# Editing a minibinder against a Streptomyces anti-sigma factor antagonist

The target is an anti-sigma factor antagonist from Streptomyces.

Target sequence: MFSNCHDQPAGPPHCDDCPGNRPTTGSAVRPFCIHVTRLRGGRVVLAVTGAVDWATAGALRTTALEEIAAGARKLVLDFSFLSFWDSSGMGAVASAYRSATQVGASVALAGLSPTLAKAYRLTGMDTVVPLHRDVRTALTA

Starting binder sequence: MSEKRKRRRISFDELEELAEELGEEELREILRKAVKMIVRGDDPEEVIEEVMKILRKRGIFDKKVVKRLRRIVKSKYDFFNADREQ

Structure prediction before any mutation:
Amino acid sequence: MFSNCHDQPAGPPHCDDCPGNRPTTGSAVRPFCIHVTRLRGGRVVLAVTGAVDWATAGALRTTALEEIAAGARKLVLDFSFLSFWDSSGMGAVASAYRSATQVGASVALAGLSPTLAKAYRLTGMDTVVPLHRDVRTALTA
Amino acid sequence: MSEKRKRRRISFDELEELAEELGEEELREILRKAVKMIVRGDDPEEVIEEVMKILRKRGIFDKKVVKRLRRIVKSKYDFFNADREQ
Repeated sequence: MFSNCHDQPAGPPHCDDCPGNRPTTGSAVRPFCIHVTRLRGGRVVLAVTGAVDWATAGALRTTALEEIAAGARKLVLDFSFLSFWDSSGMGAVASAYRSATQVGASVALAGLSPTLAKAYRLTGMDTVVPLHRDVRTALTA
Repeated sequence: MSEKRKRRRISFDELEELAEELGEEELREILRKAVKMIVRGDDPEEVIEEVMKILRKRGIFDKKVVKRLRRIVKSKYDFFNADREQ
């Protein structure tokens, strides 16, 4: 079960309710967490921190699919605080895209670091799940 | 054998290595076409065949490059079509 971990306006999210969460004290590694922000007009932002890999991609996928099923019309995956992702993360994004298109919703990514953005563009997936510089741009596109 | 998921994982390092051999723009164009075909519902064999045609037209015959690109295309197909949660 994931809670709303994006209550803080900046910096690393800290969420006492997140499973496997590491406190911010003394740790350089951000724990994996997904913070859900639901906006007017069916716009939903999933702010992801930490790493998306084989151990965490399922949670990202499930959260995205649940928001789409609940009526999200535009889903933005905010990767501004993402430190790492791999092909498991690509699978989660592909699943979100497929589910969204079945109901006429859209999915976009935002905020990948320059290094991660370059890698994402090489995958070719940006042709169907566009990448924006930041969440505000993704929400207005 | 029962760990088929692990054999289908593609690291970004592998994509970067391919980009050095094919050129970043060339790899991106190939994979963009593959993704478009996958999402419109083409069979995986049709997607792979189209990618192979592009490689042949570009004169790319290196077996390692071809094998890696086939793996990447199959992995993308699986990502878009592997959902059997019913």

Nothing here is measured: all structures and effects on binding are computed predictions.

## p.Ser2Pro/p.Arg9Tyr/p.Phe12Asp/p.Asp83Glu

Do these edits to the starting binder cost us any binding? Yes, predicted binding falls sharply.

Originally, binder Phe12 rests against target Trp85, Met90, Ala119 and Thr123. A charge may suit that largely nonpolar patch poorly, but the variant cannot be placed reliably, and no single edit can be blamed.

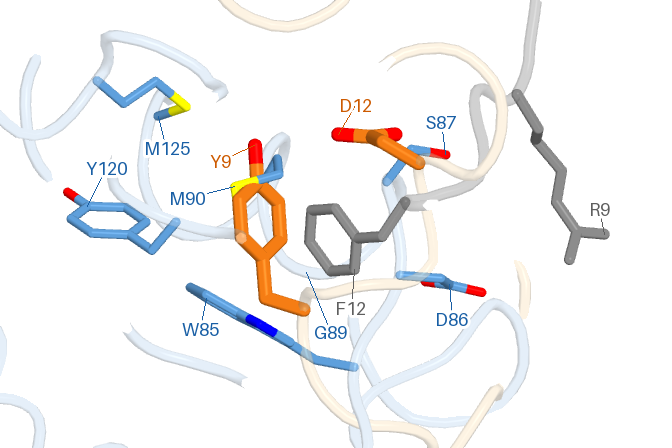
With old side chains gray, new ones orange and target residues blue, p.Arg9Tyr/p.Phe12Asp is laid onto the earlier pose near Trp85, Ser87 and Met90. Each close-up shows one of several predicted models, with close polar atoms joined by dashes; the discussion ignores those that don't recur across predictions.

## p.Leu31Asn

True or false: p.Leu31Asn costs the binder some binding? False; it is predicted to gain.

Like leucine, binder Asn31 touches target Thr123, but its amide also hydrogen-bonds to the backbone of target Leu122, which plausibly explains the gain. Binder Arg32 also gains a salt bridge to target Asp126. This becomes the best design so far, on which we build.

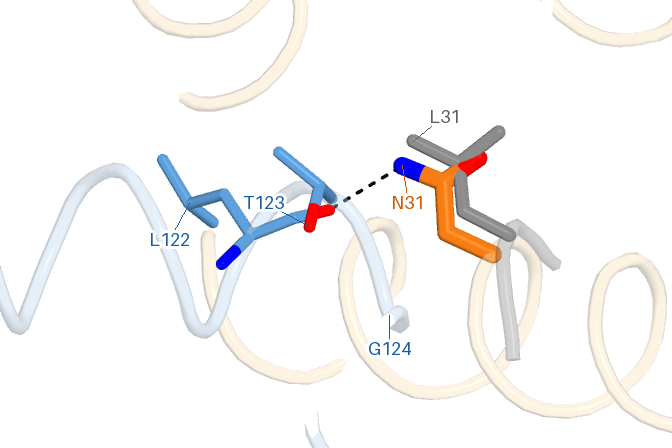
Here p.Leu31Asn sits beside target Leu122, Thr123 and Gly124.

## p.Arg32Ala

Which way does p.Arg32Ala shift affinity? Neither way; predicted affinity is about the same.

Alanine gives up target Gly124 and the Asp126 salt bridge while still touching Thr127, so that bridge appears dispensable. The binder keeps Arg32.

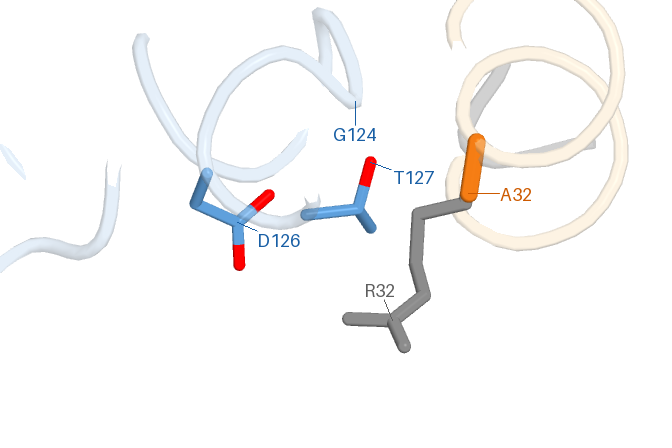
Target Gly124, Asp126 and Thr127 appear with p.Arg32Ala.

## p.Arg5Tyr/p.Ala19Glu/p.Asn31Phe/p.Asp83Trp

Is binding lower or higher after these edits? Much lower, by prediction.

Binder Phe31 cannot make asparagine's hydrogen bond, and Trp83 trades a salt bridge with target Arg98 for contact with Gly91 and Ser95. Target Lys118 pairs with binder Glu19 instead of Glu24. Any of these changes may contribute.

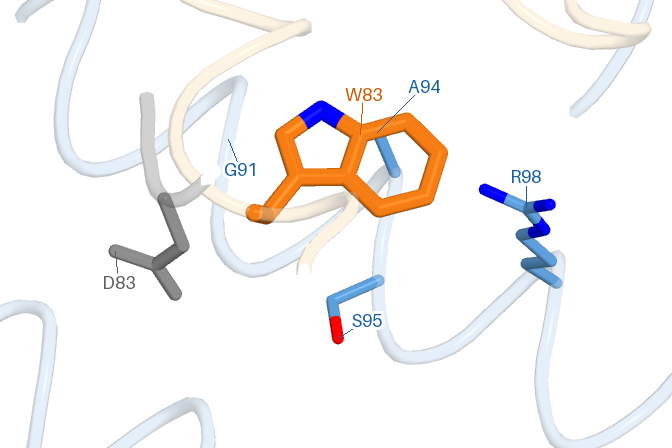
The old binder overlays the new pose at p.Asp83Trp, near target Gly91, Ser95 and Arg98.

## p.Lys36His/p.Phe79Ile

Does this pair cost us anything? No, modelled binding holds.

Binder residue 36 loses target Thr127, while residue 79, in the fourth helix, moves from target Ser87 and Gly91 to the nonpolar Met90. Losses and gains may cancel, and the pair is set aside.

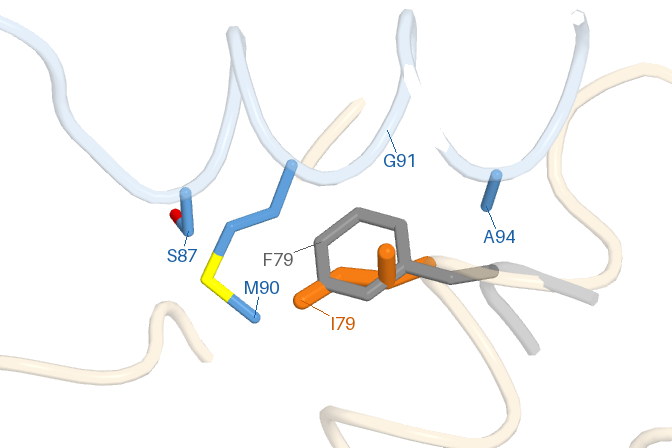
Here p.Phe79Ile faces target Ser87, Met90 and Gly91.

## p.Asp83Glu

Is it true that p.Asp83Glu weakens binding? No, binding is predicted to be retained.

The longer side chain keeps its charge but loses the salt bridge to target Arg98, suggesting that this pairing adds little. Binder Asp83 stays.

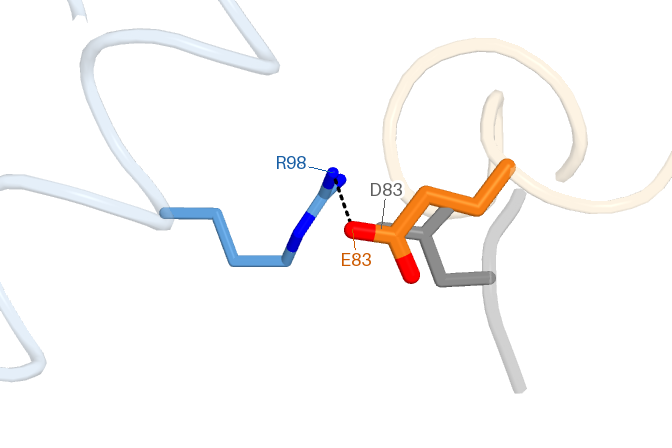
Target Arg98 is drawn beside p.Asp83Glu.

## p.Ile10Met/p.Phe12Ala/p.Lys36Gln/p.Lys76Phe

In which direction do these edits move affinity? Neither; computed affinity hardly changes.

Binder Ala12 surrenders most of the ring's contacts, and Phe76 loses lysine's hydrogen bond to the target's Thr123 backbone. New packing may compensate: binder Met10 reaches target Ser87 and Thr123, and binder Phe76 meets target Met125. None is carried forward.

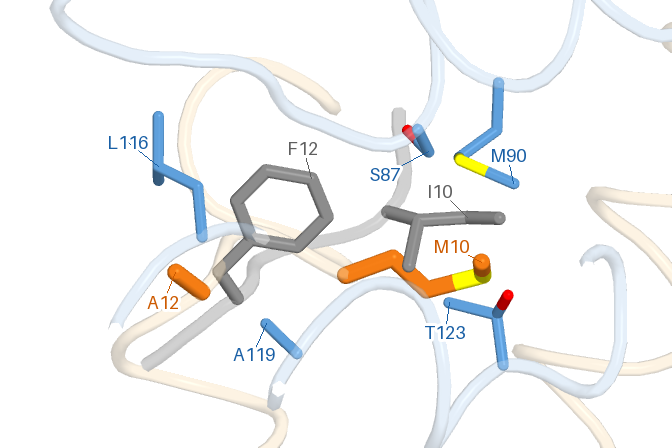
The old binder overlays the new pose at p.Ile10Met/p.Phe12Ala, near target Ser87, Ala119 and Thr123.

## p.Glu25Lys

Is binding lower or higher after p.Glu25Lys? Neither; the prediction is essentially the same.

Neither side chain at this position in the binder's second helix makes lasting contact with the target, which probably explains why reversing the charge matters so little. We keep glutamate.

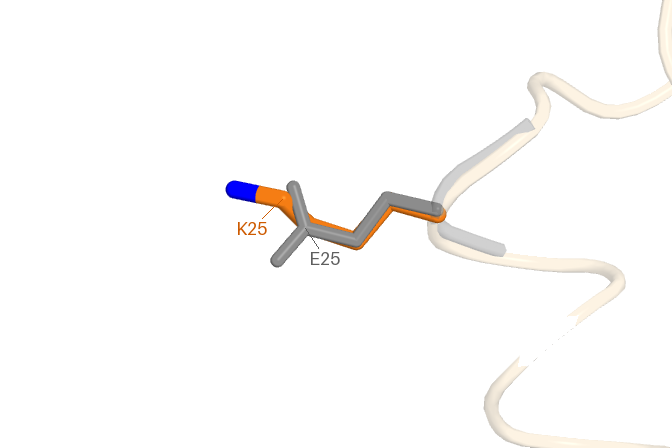
The edit p.Glu25Lys appears with no target residue near enough to draw.

## p.Arg5Val/p.Ile10Leu/p.Asn31His/p.Phe79Ser

Do these edits cost us binding? Yes, the predicted loss is large.

Binder His31 preserves the hydrogen bond to target Leu122, but the small Ser79 only grazes target Ser87 and Gly91, where phenylalanine sits closely. Binder Arg32 also loses target Gly124 and Asp126. Poorer packing is a possible cause, though no edit is isolated.

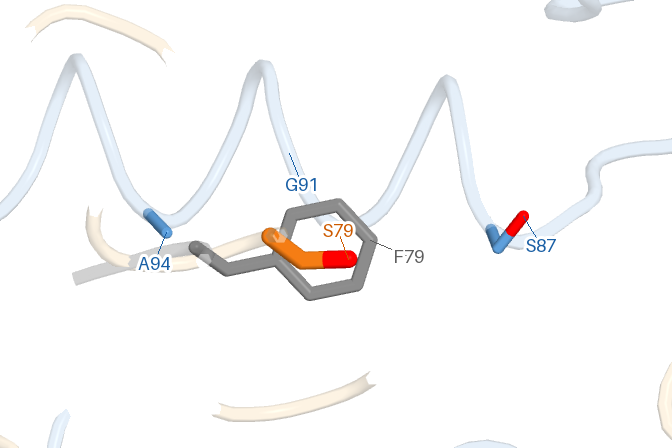
Here p.Phe79Ser faces target Ser87, Gly91 and Ala94.

## p.Met1Ser/p.Arg8Ala/p.Arg28Ser/p.Phe79Ile

True or false: these edits sacrifice some binding? False; predicted binding improves.

At binder position 28, arginine leans on target Arg121 and pairs with Asp126, whereas serine hydrogen-bonds to the Arg121 backbone. Binder Ile79 makes only glancing contacts, and positions 1 and 8 make no lasting ones before or after. The new bond may help, but credit belongs to the set, which joins Asn31 in the best design so far.

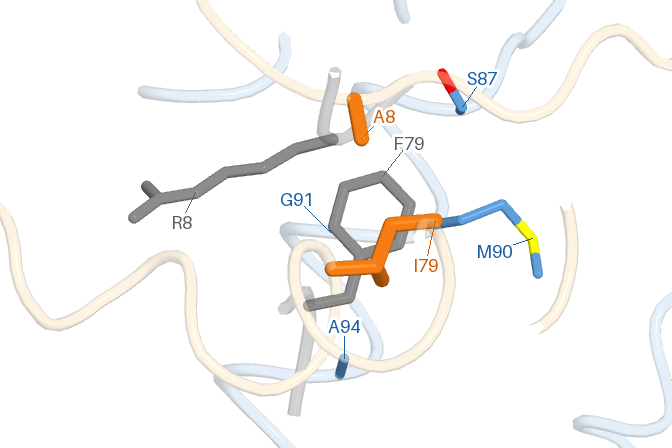
Target Ser87, Met90, Gly91 and Ala94 appear with p.Arg8Ala/p.Phe79Ile.

## p.Phe12His/p.Asn31Trp/p.Lys36Leu/p.Ile79Leu

Where does affinity go with these edits? Steeply downward, in the prediction.

Binder His12 leaves the patch around target Trp85, and binder Trp31 lacks the hydrogen bond to target Leu122. The pose shifts, and binder Leu15 and Ala19 lose their contacts. Tryptophan may be too bulky here, though the other edits cloud that reading.

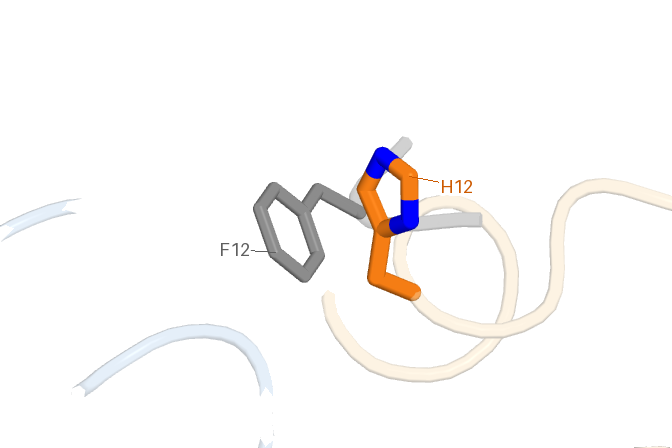
The old binder overlays the new pose at p.Phe12His, with no target residue near enough to draw.

## p.Lys36His/p.Asp83Glu

Does this pair leave binding lower or higher? Lower, as modelled.

Binder His36 loses target Thr127, while binder Glu83 replaces faint contacts with a salt bridge to target Arg61. Each edit has appeared in a neutral variant, so the contacts do not readily explain the drop.

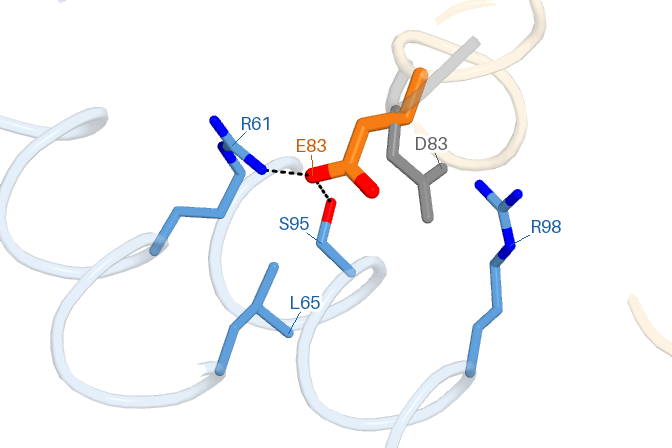
Here p.Asp83Glu sits near target Arg61, Ser95 and Arg98.

## p.Leu27Phe/p.Val39Ala/p.Ile79Thr/p.Asp83Lys

Is there a binding cost to these edits? Yes, a large one is predicted.

Binder Phe27 fits target Leu122 more loosely than leucine, and binder Ala39 scarcely reaches valine's partners, target Tyr97 and Val128. Binder Thr79 meets target Met90, while Lys83 finds no partner. Weaker nonpolar packing may underlie the loss.

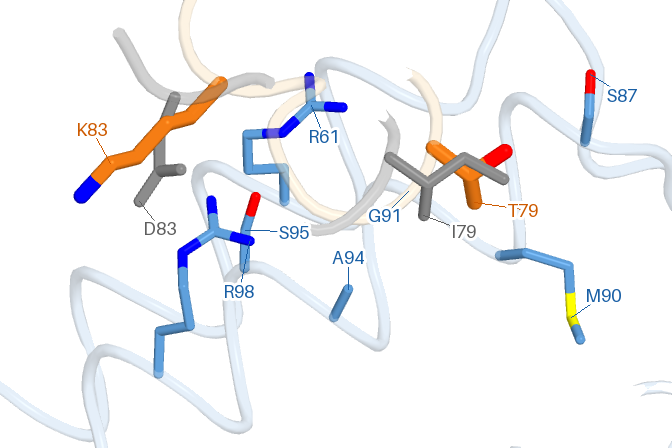
Target Arg61, Met90 and Arg98 appear with p.Ile79Thr/p.Asp83Lys.

## p.Phe12Tyr

True or false: p.Phe12Tyr gives up some binding? False; computed binding is about the same.

The ring, on the binder's first helix, keeps target Trp85 and Ala119 but loses Asp86 and Met90. Its added hydroxyl makes no hydrogen bond to the target, and this variant is set aside.

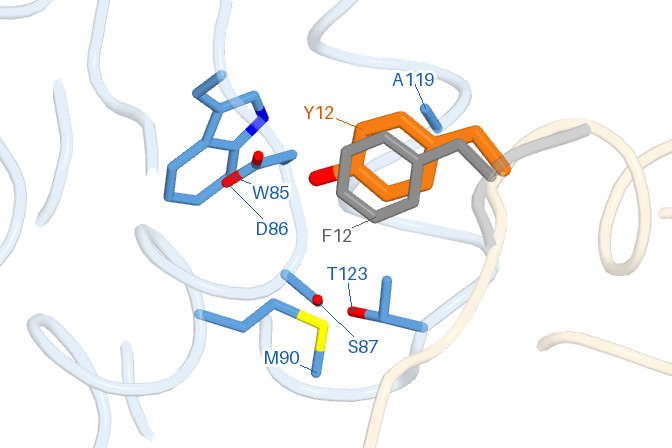
Here p.Phe12Tyr faces target Trp85, Asp86, Met90 and Ala119.

## p.Val39Phe/p.Phe80Trp

Which way does this pair push affinity? Downward, and by a wide predicted margin.

Binder Phe39 spreads onto target Ala94, Arg98 and Met125. Binder Trp80 loses target Ala94, Met125 and Val128, along with a backbone hydrogen bond to Arg98. The enlarged side chains may compete for one surface.

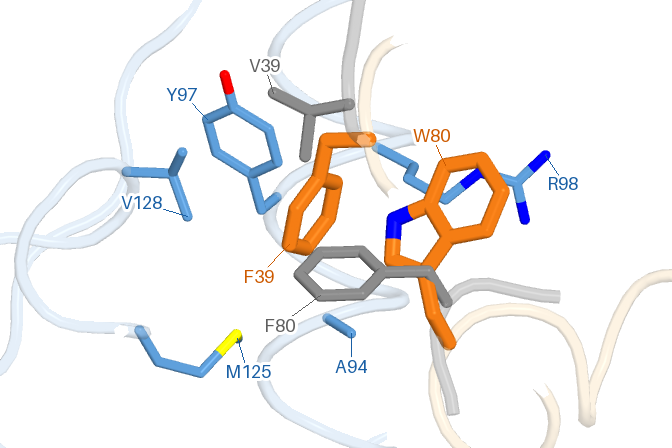
Target Ala94, Tyr97, Arg98, Met125 and Val128 appear with p.Val39Phe/p.Phe80Trp.

## p.Arg32Asn

Is binding lower or higher after p.Arg32Asn? It is predicted to be far lower.

Asparagine keeps target Thr127 but loses Gly124. Binder Glu24 also loses packing contacts, and Ser28 its hydrogen bond. Since alanine is tolerated in an earlier design, arginine's absence seems an insufficient explanation; asparagine, which favors helices less, may unsettle this one.

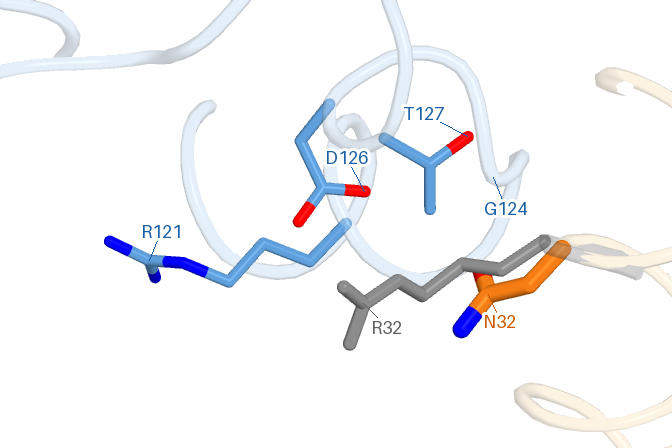
Here p.Arg32Asn appears with target Arg121, Gly124, Asp126 and Thr127.

## p.Leu27Val

Does p.Leu27Val cost us anything? No, binding is expected to hold.

Both side chains lie against target Leu122, so a smaller nonpolar group seems sufficient. The binder retains Leu27.

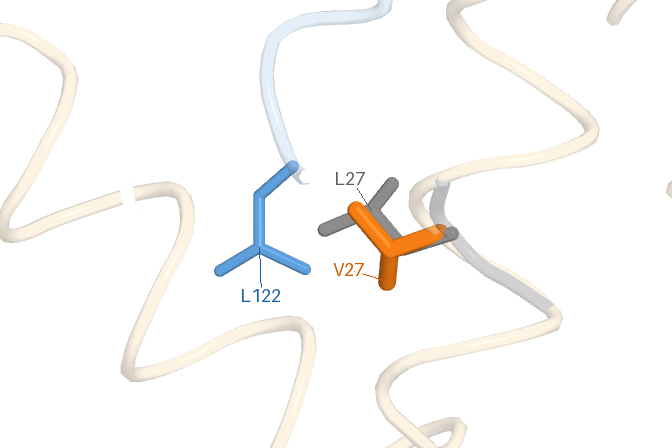
Target Leu122 is drawn beside p.Leu27Val.

## p.Phe12Tyr/p.Lys76Leu

Is it true that this pair weakens binding? No, predicted binding rises, and both edits are kept.

Binder Tyr12 now hydrogen-bonds to target Trp85, including its backbone, while retaining phenylalanine's contacts with Met90 and Ala119. Binder Leu76 gives up lysine's hydrogen bond to target Thr123 and only brushes the surface. Tyrosine alone is neutral, so leucine presumably contributes, perhaps by letting the ring settle differently.

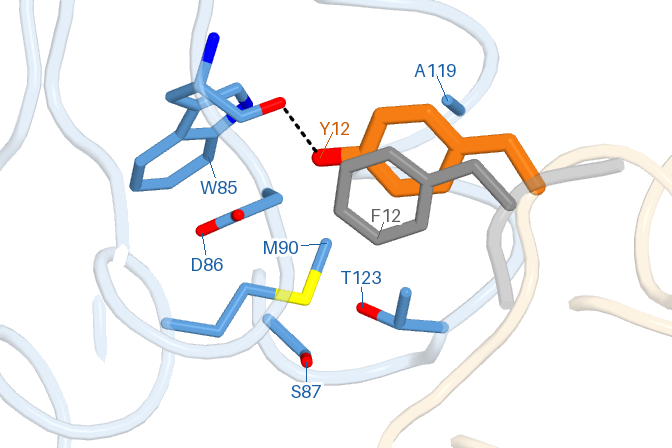
Here p.Phe12Tyr appears with target Trp85, Met90 and Ala119.

## What this target wants from a binder

That last variant is the best overall, with predicted binding far above the start. It carries p.Met1Ser/p.Arg8Ala/p.Phe12Tyr/p.Arg28Ser/p.Leu31Asn/p.Lys76Leu/p.Phe79Ile.

Final binder sequence: SSEKRKRARISYDELEELAEELGEEELSEINRKAVKMIVRGDDPEEVIEEVMKILRKRGIFDKKVVKRLRRIVKSLYDIFNADREQ

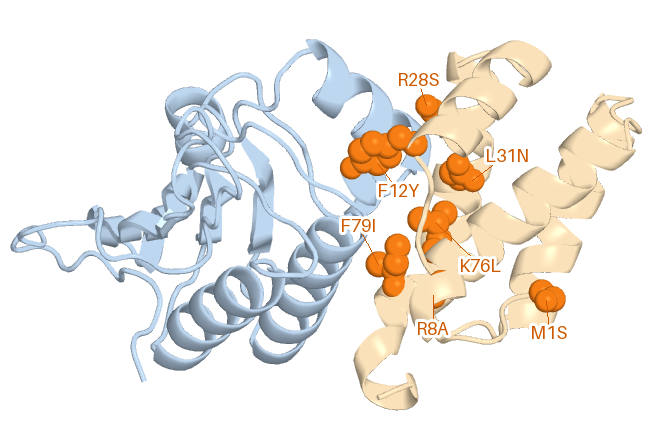
The final complex shows the target in pale blue, the binder in pale orange and side chains that differ from the start as orange spheres.

The predictions favor nonpolar packing combined with hydrogen bonds to the target's backbone. Binder Leu15, Ala19 and Leu27 gather around target Leu122, while binder Val35, Val39 and Phe80 cover the patch formed by target Ala94, Tyr97, Met125 and Val128. Binder Ile79 adds contact with target Met90, and binder Glu16 and Glu24 pair with target Lys118.

Compact polar side chains at binder positions 28 and 31 reach the backbone of target Arg121 and Leu122, with Asn31 the only edit to help on its own. At binder position 12, the predictions favor tyrosine when Leu76 accompanies it. Salt bridges from binder positions 32 and 83 seem less important.

The predictions disfavor asparagine at binder position 32 and enlarging 39 and 80 together. More tentatively, because these edits come mixed with others, they argue against aromatic rings at 31, aspartate or histidine at 12, alanine at 39 and small polar side chains at 79.